Designing a nanobody against a Clostridium FeoA-like protein

The target is a ferrous iron transporter FeoA-like domain-containing protein from Clostridium.

Target sequence: MTIYNMKVGQTGTVRDIIGDPRLAKRLKALGCVKGTQVKIKLVAPLGDPILISFRGFDLAIRKNDAKNIYLNV

Starting nanobody, numbered sequentially along the chain: QVQLVESGGGLVQAGGSLRLSCAASGRTSSIDGVGWFRQAPGKEREIVGAIIWSSGFTYYADSVRGRVTISRDYAQNTVYLQMNSLKPEDTAVYYCAADEYGVVLSKGADKFADYWGQGTQVTVSS

This is the structural model for those sequences.
């Protein structure tokens, strides 16, 4: 299941991050790696952006990036 | 290369209002996330709020929710931070920051910012 397909309040653990390697590198630098628990905090009206929380950080993920981040739910 | 310049800071009495501006210049077409951050003396830098330039979506930190509004001006490549009902605890240097991914929208997002302004001082007297 990708972040894009999730609803506010749902949690999961990171399974895989594909697509843009620059974004994957930035997320990994903050500790968002395989196994990290992620919660969906807010989904904007058109599904873009999606605000996620992990390890005390809150980050916006754009729709196209959210489609490339896979979680185990 | 993008340059960000904040302006509009100053001294204001508690309960007052200020509007800060973040003017962007250079290769601005690649930026999409613009965030406002602040740092009080001896404190860590914290998010105030942010906007996604392309969509107009805004985010506000809980500590300022209901008291601030972020807007954009396409013609001037400028993002504004309107602050109302100011409190002494809002005293800080305010920074704007920008990135091409739109991730500069929340807590911790300052580590994703590609560009930073030099800051503008806001002082709220009691």
């Amino acid at each position: 299941m990708t972040i894009y397909n999730m609803k506010v309040g749902q949690t999961g653990t990171v399974r895989d991050i594909i697509g843009d390697p620059r974004l994957a590198k930035r997320l990994k630098a903050l500790g968002c790696v395989k196994g990290t628990q992620v919660k969906i905090k807010l989904v904007a009206p058109l599904g873009d952006p999606i605000l996620i929380s992990f390890r005390g950080f809150d980050l916006a993920i754009r729709k196209n990036d959210a489609k490339n981040i896979y979680l185990n739910v | 290369q993008v340059q960000l310049v904040e302006s509009g800071g100053g001294l204001v009495q508690a309960g007052g209002s200020l509007r800060l501006s973040c003017a962007a210049s250079g290769r601005t077409s690649s930026i999409d996330g613009v965030g406002w951050f602040r740092q009080a003396p001896g404190k860590e830098r914290e998010i105030v709020g942010a906007i996604i330039w392309s969509s107009g979506f805004t985010y506000y930190a809980d500590s300022v929710r209901g008291r601030v509004t972020i807007s954009r001006d396409y013609a001037q490549n400028t993002v504004y931070l309107q602050m109302n009902s100011l409190k002494p605890e809002d005293t800080a240097v305010y920074y704007c920051a920008a990135d091409e991914y739109g991730v500069v929208l929340s807590k911790g997002a300052d580590k994703f910012a590609d560009y930073w302004g030099q800051g503008t001082q806001v002082t709220v007297s009691s």

Every structure and binding outcome here is a computed prediction, with no affinity measurement behind it.

The first design mutates the binder's Gly108 to Asp and Phe112 to Tyr. Against the starting nanobody, it loses on predicted affinity. In CDR3, Phe112 originally rests against the target's Arg26 and Leu30, while Gly108 only grazes the target's Phe57. The variant has no reliable pose, so the cause is unclear, and the starting nanobody is the current lead.

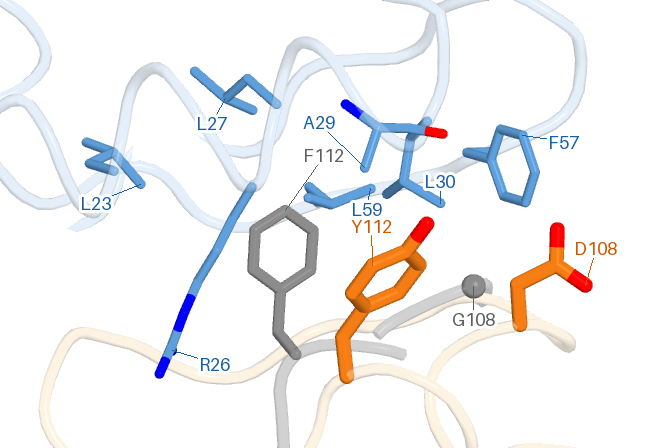
Phe112 to Tyr and Gly108 to Asp, overlaid on the earlier pose, with old side chains gray, new ones orange, and target residues including Arg26, Leu30 and Phe57 blue. In every panel, a dashed line is a polar contact in that particular model; only those that persist from model to model count as bonds in the text.

Next come Ile52 to Leu, Lys107 to Arg, Gly108 to Thr and Phe112 to Ile. Modelled binding is weaker than the current lead's. The mutations reshape both CDR2, where Ile52 meets the target's Pro49 and Arg62, and CDR3, but no trustworthy pose emerges to single one out.

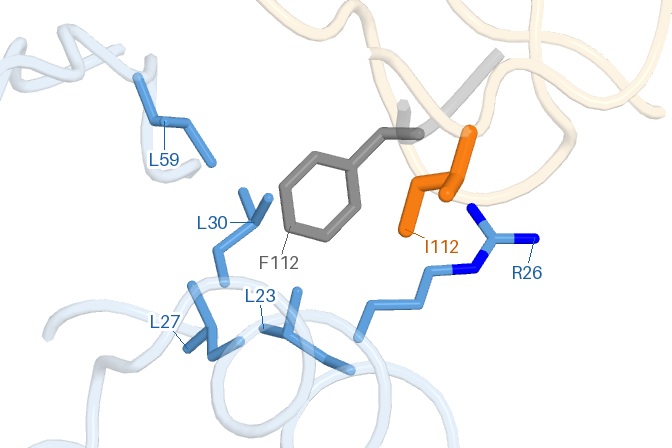
Phe112 to Ile, overlaid on the earlier pose near target Arg26 and Leu30.

For Ser106 to Glu with Phe112 to Tyr, the predicted outcome is a loss. Ser106 lies against the target's Asp58 and hydrogen bonds to its backbone. Glutamate might be repelled there, though the new pose is too uncertain to tell.

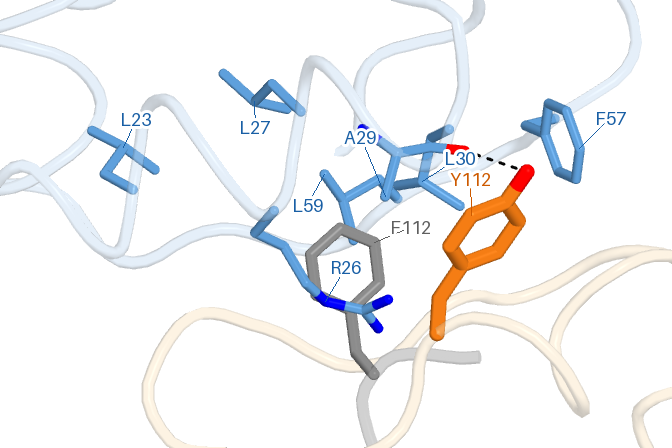
Phe112 to Tyr near target Arg26, Leu30 and Phe57.

With Val103 to Tyr and Gly108 to Lys, the binder is expected to grip the target worse. The original CDR3 residues only brush the target's Ala60 and Phe57, respectively. Larger side chains may crowd the loop, but there is no dependable pose to check.

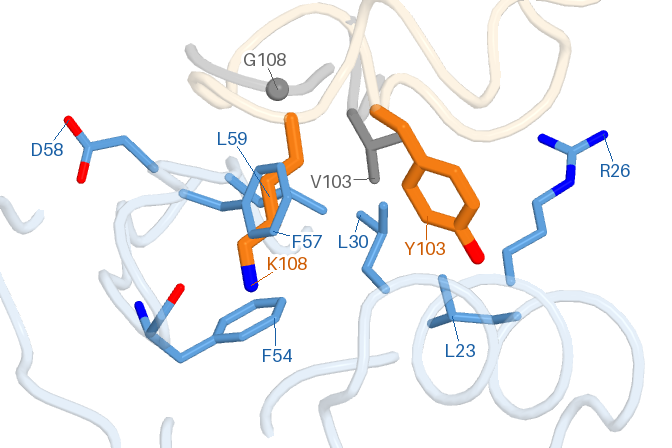
Val103 to Tyr and Gly108 to Lys, overlaid on the earlier pose near target Phe57, Asp58 and Leu59.

Given Gly102 to Val and Phe112 to His, the binder is predicted to bind no differently. Where glycine skims the target's Ala60, valine reaches its Arg26, Leu59 and Ile61. His112 keeps contact with target Leu30 and adds Phe57, but no longer packs against Arg26. Gains and losses may cancel, and the current lead stays.

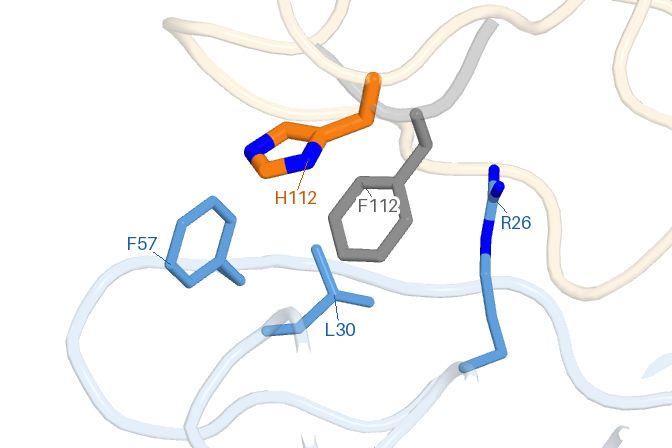
Phe112 to His by target Arg26, Leu30 and Phe57, with the old binder overlaid on the new pose.

The design carrying Tyr59 to Asp, Ser106 to Asp, Lys107 to Ile and Lys111 to Ile falls behind on predicted affinity. It removes a CDR2 ring that touches the target's Leu51 and again puts an acid at a position facing the target's Asp58. Either could hurt, but the model cannot place this binder with confidence.

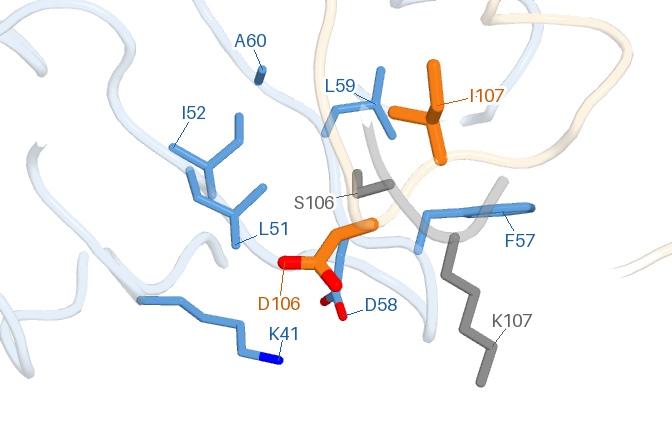
Ser106 to Asp and Lys107 to Ile, overlaid on the earlier pose near target Phe57 and Asp58.

With the binder's Phe57 changed to Arg and Phe112 to Trp, computed binding is weaker. The CDR2 phenylalanine covers the target's Leu42, Ala44 and Pro49, a nonpolar patch that probably suits a charged side chain poorly. Without a credible pose, that remains a guess.

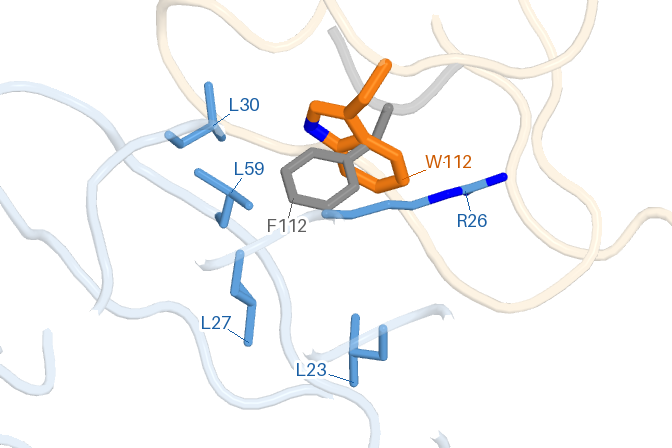
Phe112 to Trp, overlaid on the earlier pose near target Arg26 and Leu30.

Combining Phe57 to Tyr, Asp99 to Gly, Val103 to Ser and Ser106 to Pro brings a predicted loss. Proline removes the serine hydroxyl beside the target's Asp58 and constrains the CDR3 backbone. The pose is again unresolved, so blame cannot be assigned.

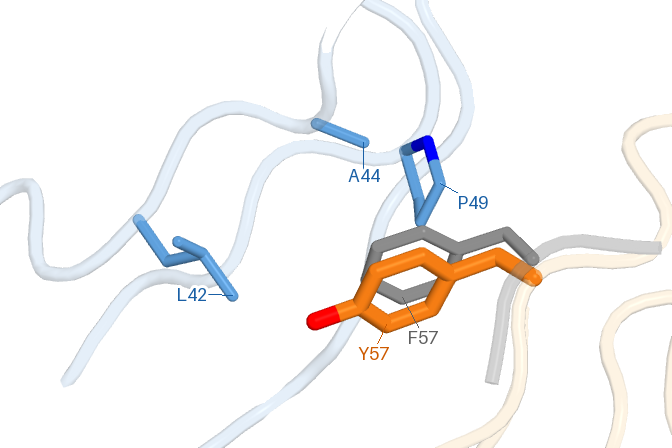
Binder Phe57 to Tyr near target Leu42, Ala44 and Pro49.

With Ile52 to Phe alone, the binder is predicted to grip better. The ring keeps the target's Pro49 and trades its Arg62 for Ala60, which the binder's Leu105 lets go. A broader side chain plausibly covers this nonpolar spot more fully. This design becomes the current lead.

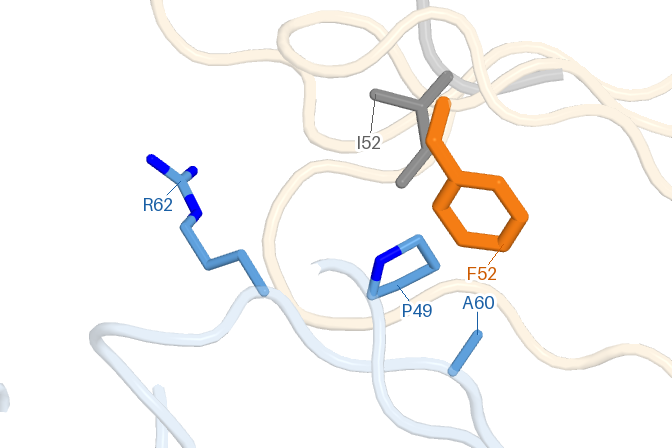
Ile52 to Phe by target Pro49, Ala60 and Arg62.

Given Ser55 to Thr and Gly102 to Tyr, the binder is predicted to bind worse. Threonine touches the target's Asp48 just as serine does. Tyr102 reaches between a target helix and strand, meeting Leu23, Arg26, Leu27, Leu30, Leu59 and Ile61. The binder's Tyr101 and Val104 give up contacts with that helix, but the contacts do not clearly explain the loss.

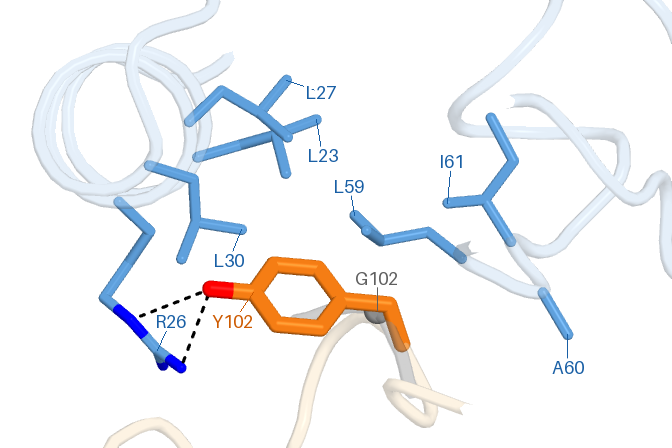
Gly102 to Tyr among target Leu23, Leu27, Leu30, Leu59 and Ile61.

Against the current lead, the Phe57 to Tyr variant ties on predicted affinity. The ring still lies over the target's Ala44, Pro45 and Pro49, though it leaves Leu42. The hydroxyl seems tolerated without adding anything, and the mutation is not kept.

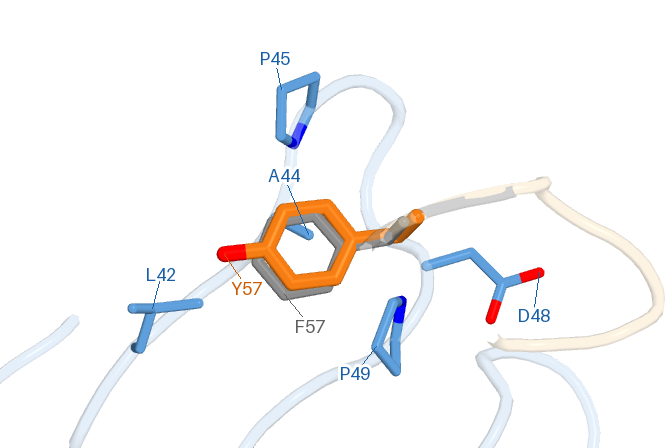
Binder Phe57 to Tyr by target Ala44, Pro45 and Pro49.

For Asp32 to Tyr with Gly102 to Tyr, modelled binding is far stronger. In CDR1, Asp32 forms a salt bridge with the target's Arg62 but also sits near its like-charged Asp65. Tyr32 instead lies against target Asp48, Ile61 and Arg62, hydrogen bonding to Asp48 and to the backbone of the other two. Tyr102 again fills the leucine-lined pocket. Since it also appears in a design predicted to be weaker, the gain may come from Tyr32 or from the pairing. Both enter the current lead.

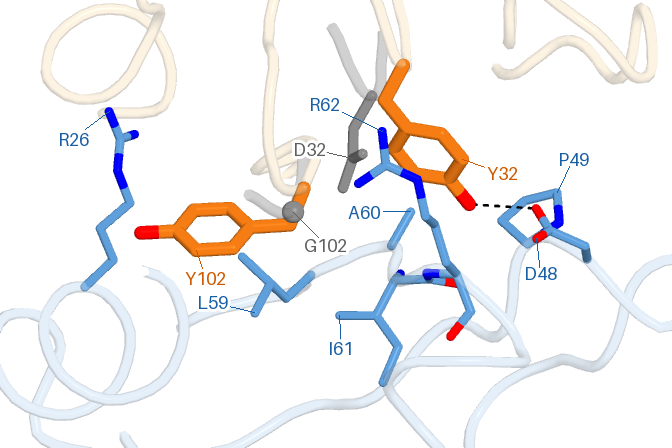
Gly102 to Tyr and Asp32 to Tyr, with target Arg26, Asp48, Leu59, Ile61 and Arg62.

The predicted outcome of Tyr32 to Asn with Leu105 to Lys is a large loss. Asparagine is probably too short to reproduce the tyrosine's contacts, and lysine brings charge to where leucine meets the target's Leu51. No convincing pose is found to separate these effects.

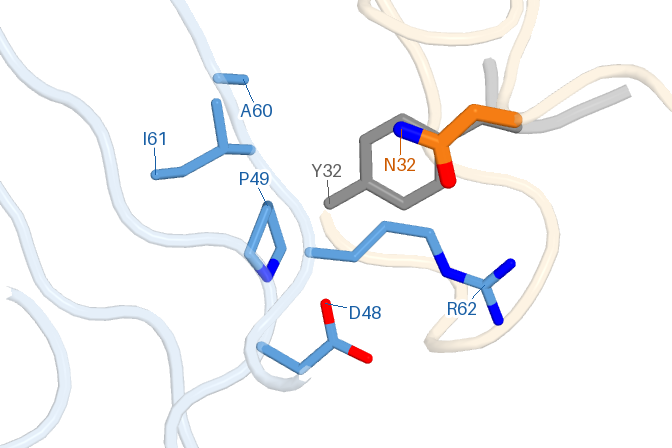
Tyr32 to Asn near target Asp48, Ile61 and Arg62.

With Phe57 to Tyr and Tyr101 to Trp, the binder is expected to grip better. Trp101 retains the contacts with the target's Arg22, Leu23 and Arg26 and the backbone hydrogen bond to Arg62, while extending to Asp20. Tyr57 alone made no difference earlier, so the larger ring along the helix is the likelier cause. The current lead takes both mutations.

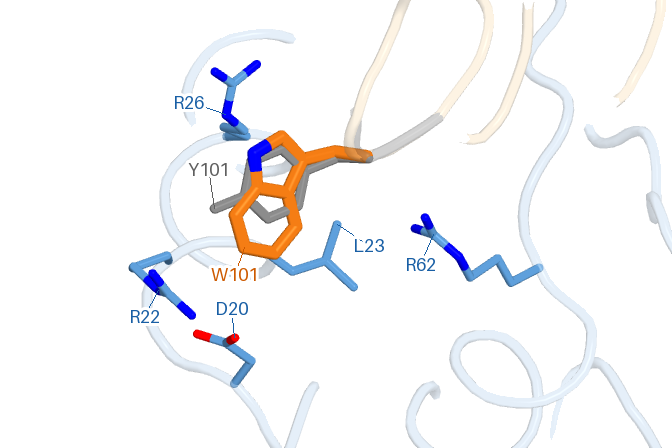
Tyr101 to Trp by target Asp20, Arg22, Leu23 and Arg26.

Given Tyr32 to Leu, Tyr57 to Lys, Phe112 to Val and Asp114 to Glu, the binder is expected to bind worse. Leu32 still touches the target's Ile61 and Arg62 but loses the tyrosine's hydrogen bonds, and Lys57 slips off target Pro49. Val112 keeps the old side-chain contacts, and Glu114 preserves the salt bridge to target Arg26. New salt bridges from the binder's Asp99 and Glu100 apparently cannot compensate.

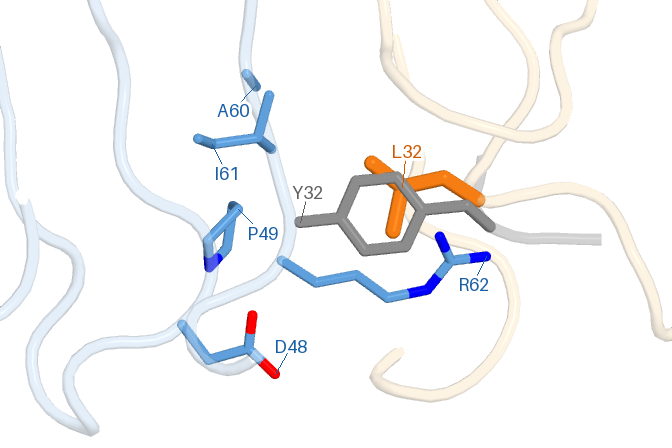
Tyr32 to Leu by target Asp48, Ile61 and Arg62.

The design with Phe52 to Ile, Asp99 to Asn, Gly108 to Asp and Phe112 to Arg wins on predicted affinity. Ile52 keeps only the target's Pro49, and Arg112 only its Leu30. Asn99 has no lasting contact, and Asp108 just skims target Phe57. These sparse contacts do not explain the gain, although Tyr102 now reaches target Ile61 and hydrogen bonds to the Arg26 backbone. All four mutations pass into the current lead.

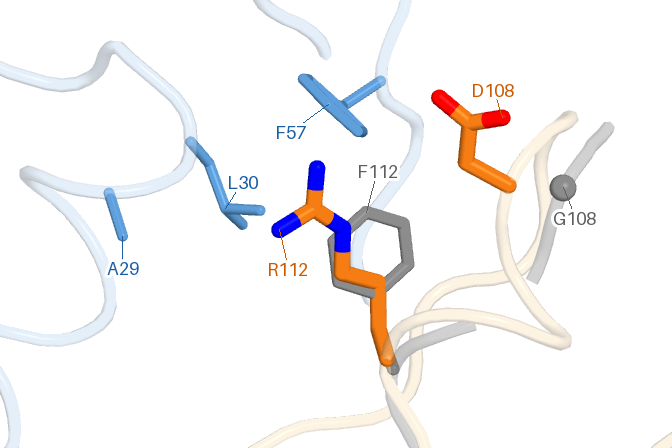
Phe112 to Arg and Gly108 to Asp near target Ala29, Leu30 and Phe57.

With Ser30 to Pro, Tyr32 to Phe, Val103 to Ile and Lys107 to His, computed binding is far weaker. Pro30 gains a backbone hydrogen bond to the target's Arg62, His107 touches its Gly56, and Ile103 keeps the backbone pairing with its Ala60. Phe32, however, loses target Asp48 and the tyrosine's hydrogen bonds, while Tyr102 leaves target Ile61. The missing hydroxyl is a plausible culprit, though it is not tested alone.

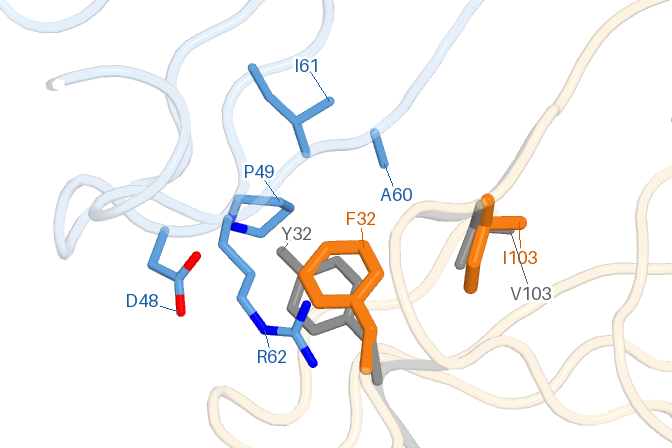
Tyr32 to Phe and Val103 to Ile by target Asp48, Ala60, Ile61 and Arg62.

The best design overall carries Asp32 to Tyr, Phe57 to Tyr, Asp99 to Asn, Tyr101 to Trp, Gly102 to Tyr, Gly108 to Asp and Phe112 to Arg, with position 52 back at isoleucine. It has a confidently modelled interface and is predicted to bind far better than the starting nanobody.

Final sequence: QVQLVESGGGLVQAGGSLRLSCAASGRTSSIYGVGWFRQAPGKEREIVGAIIWSSGYTYYADSVRGRVTISRDYAQNTVYLQMNSLKPEDTAVYYCAANEWYVVLSKDADKRADYWGQGTQVTVSS

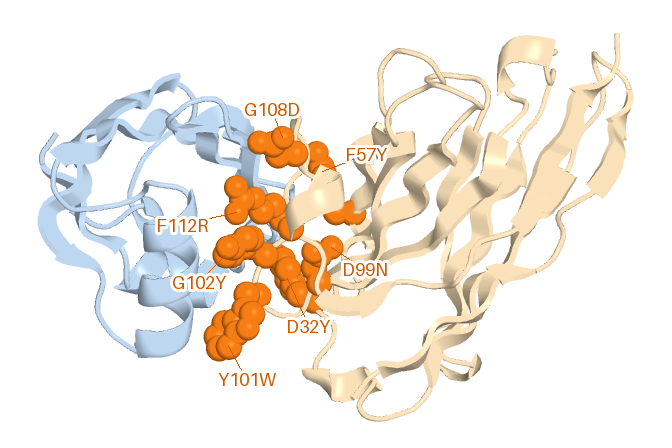
The final complex, with the target pale blue, the binder pale orange and side chains that differ from the start as orange spheres.

For this target, the predictions favor large aromatics at three binder positions. Tyr32 offers both a ring and hydrogen bonding around the target's Asp48, Ile61 and Arg62. Trp101 lies along the helix bearing target Arg22 and Arg26. Tyr102, favored in company with Tyr32, fills the pocket between that helix and the strand holding target Leu59 and Ile61.

Around this core, the favored designs keep Phe or Tyr at binder position 57 and Ile or Phe at 52, over the target's Pro49. The binder's Val103, Leu105 and small, polar Ser106 hydrogen bond to the target backbone at Ala60 and Asp58, and Asp114 pairs with target Arg26. Position 112 need not be aromatic.

The predictions argue against replacing Tyr32, putting a positive charge at binder position 57 or 105, or placing an acid or proline at 106. Each of these appears only alongside other mutations, so they are cautions rather than isolated effects.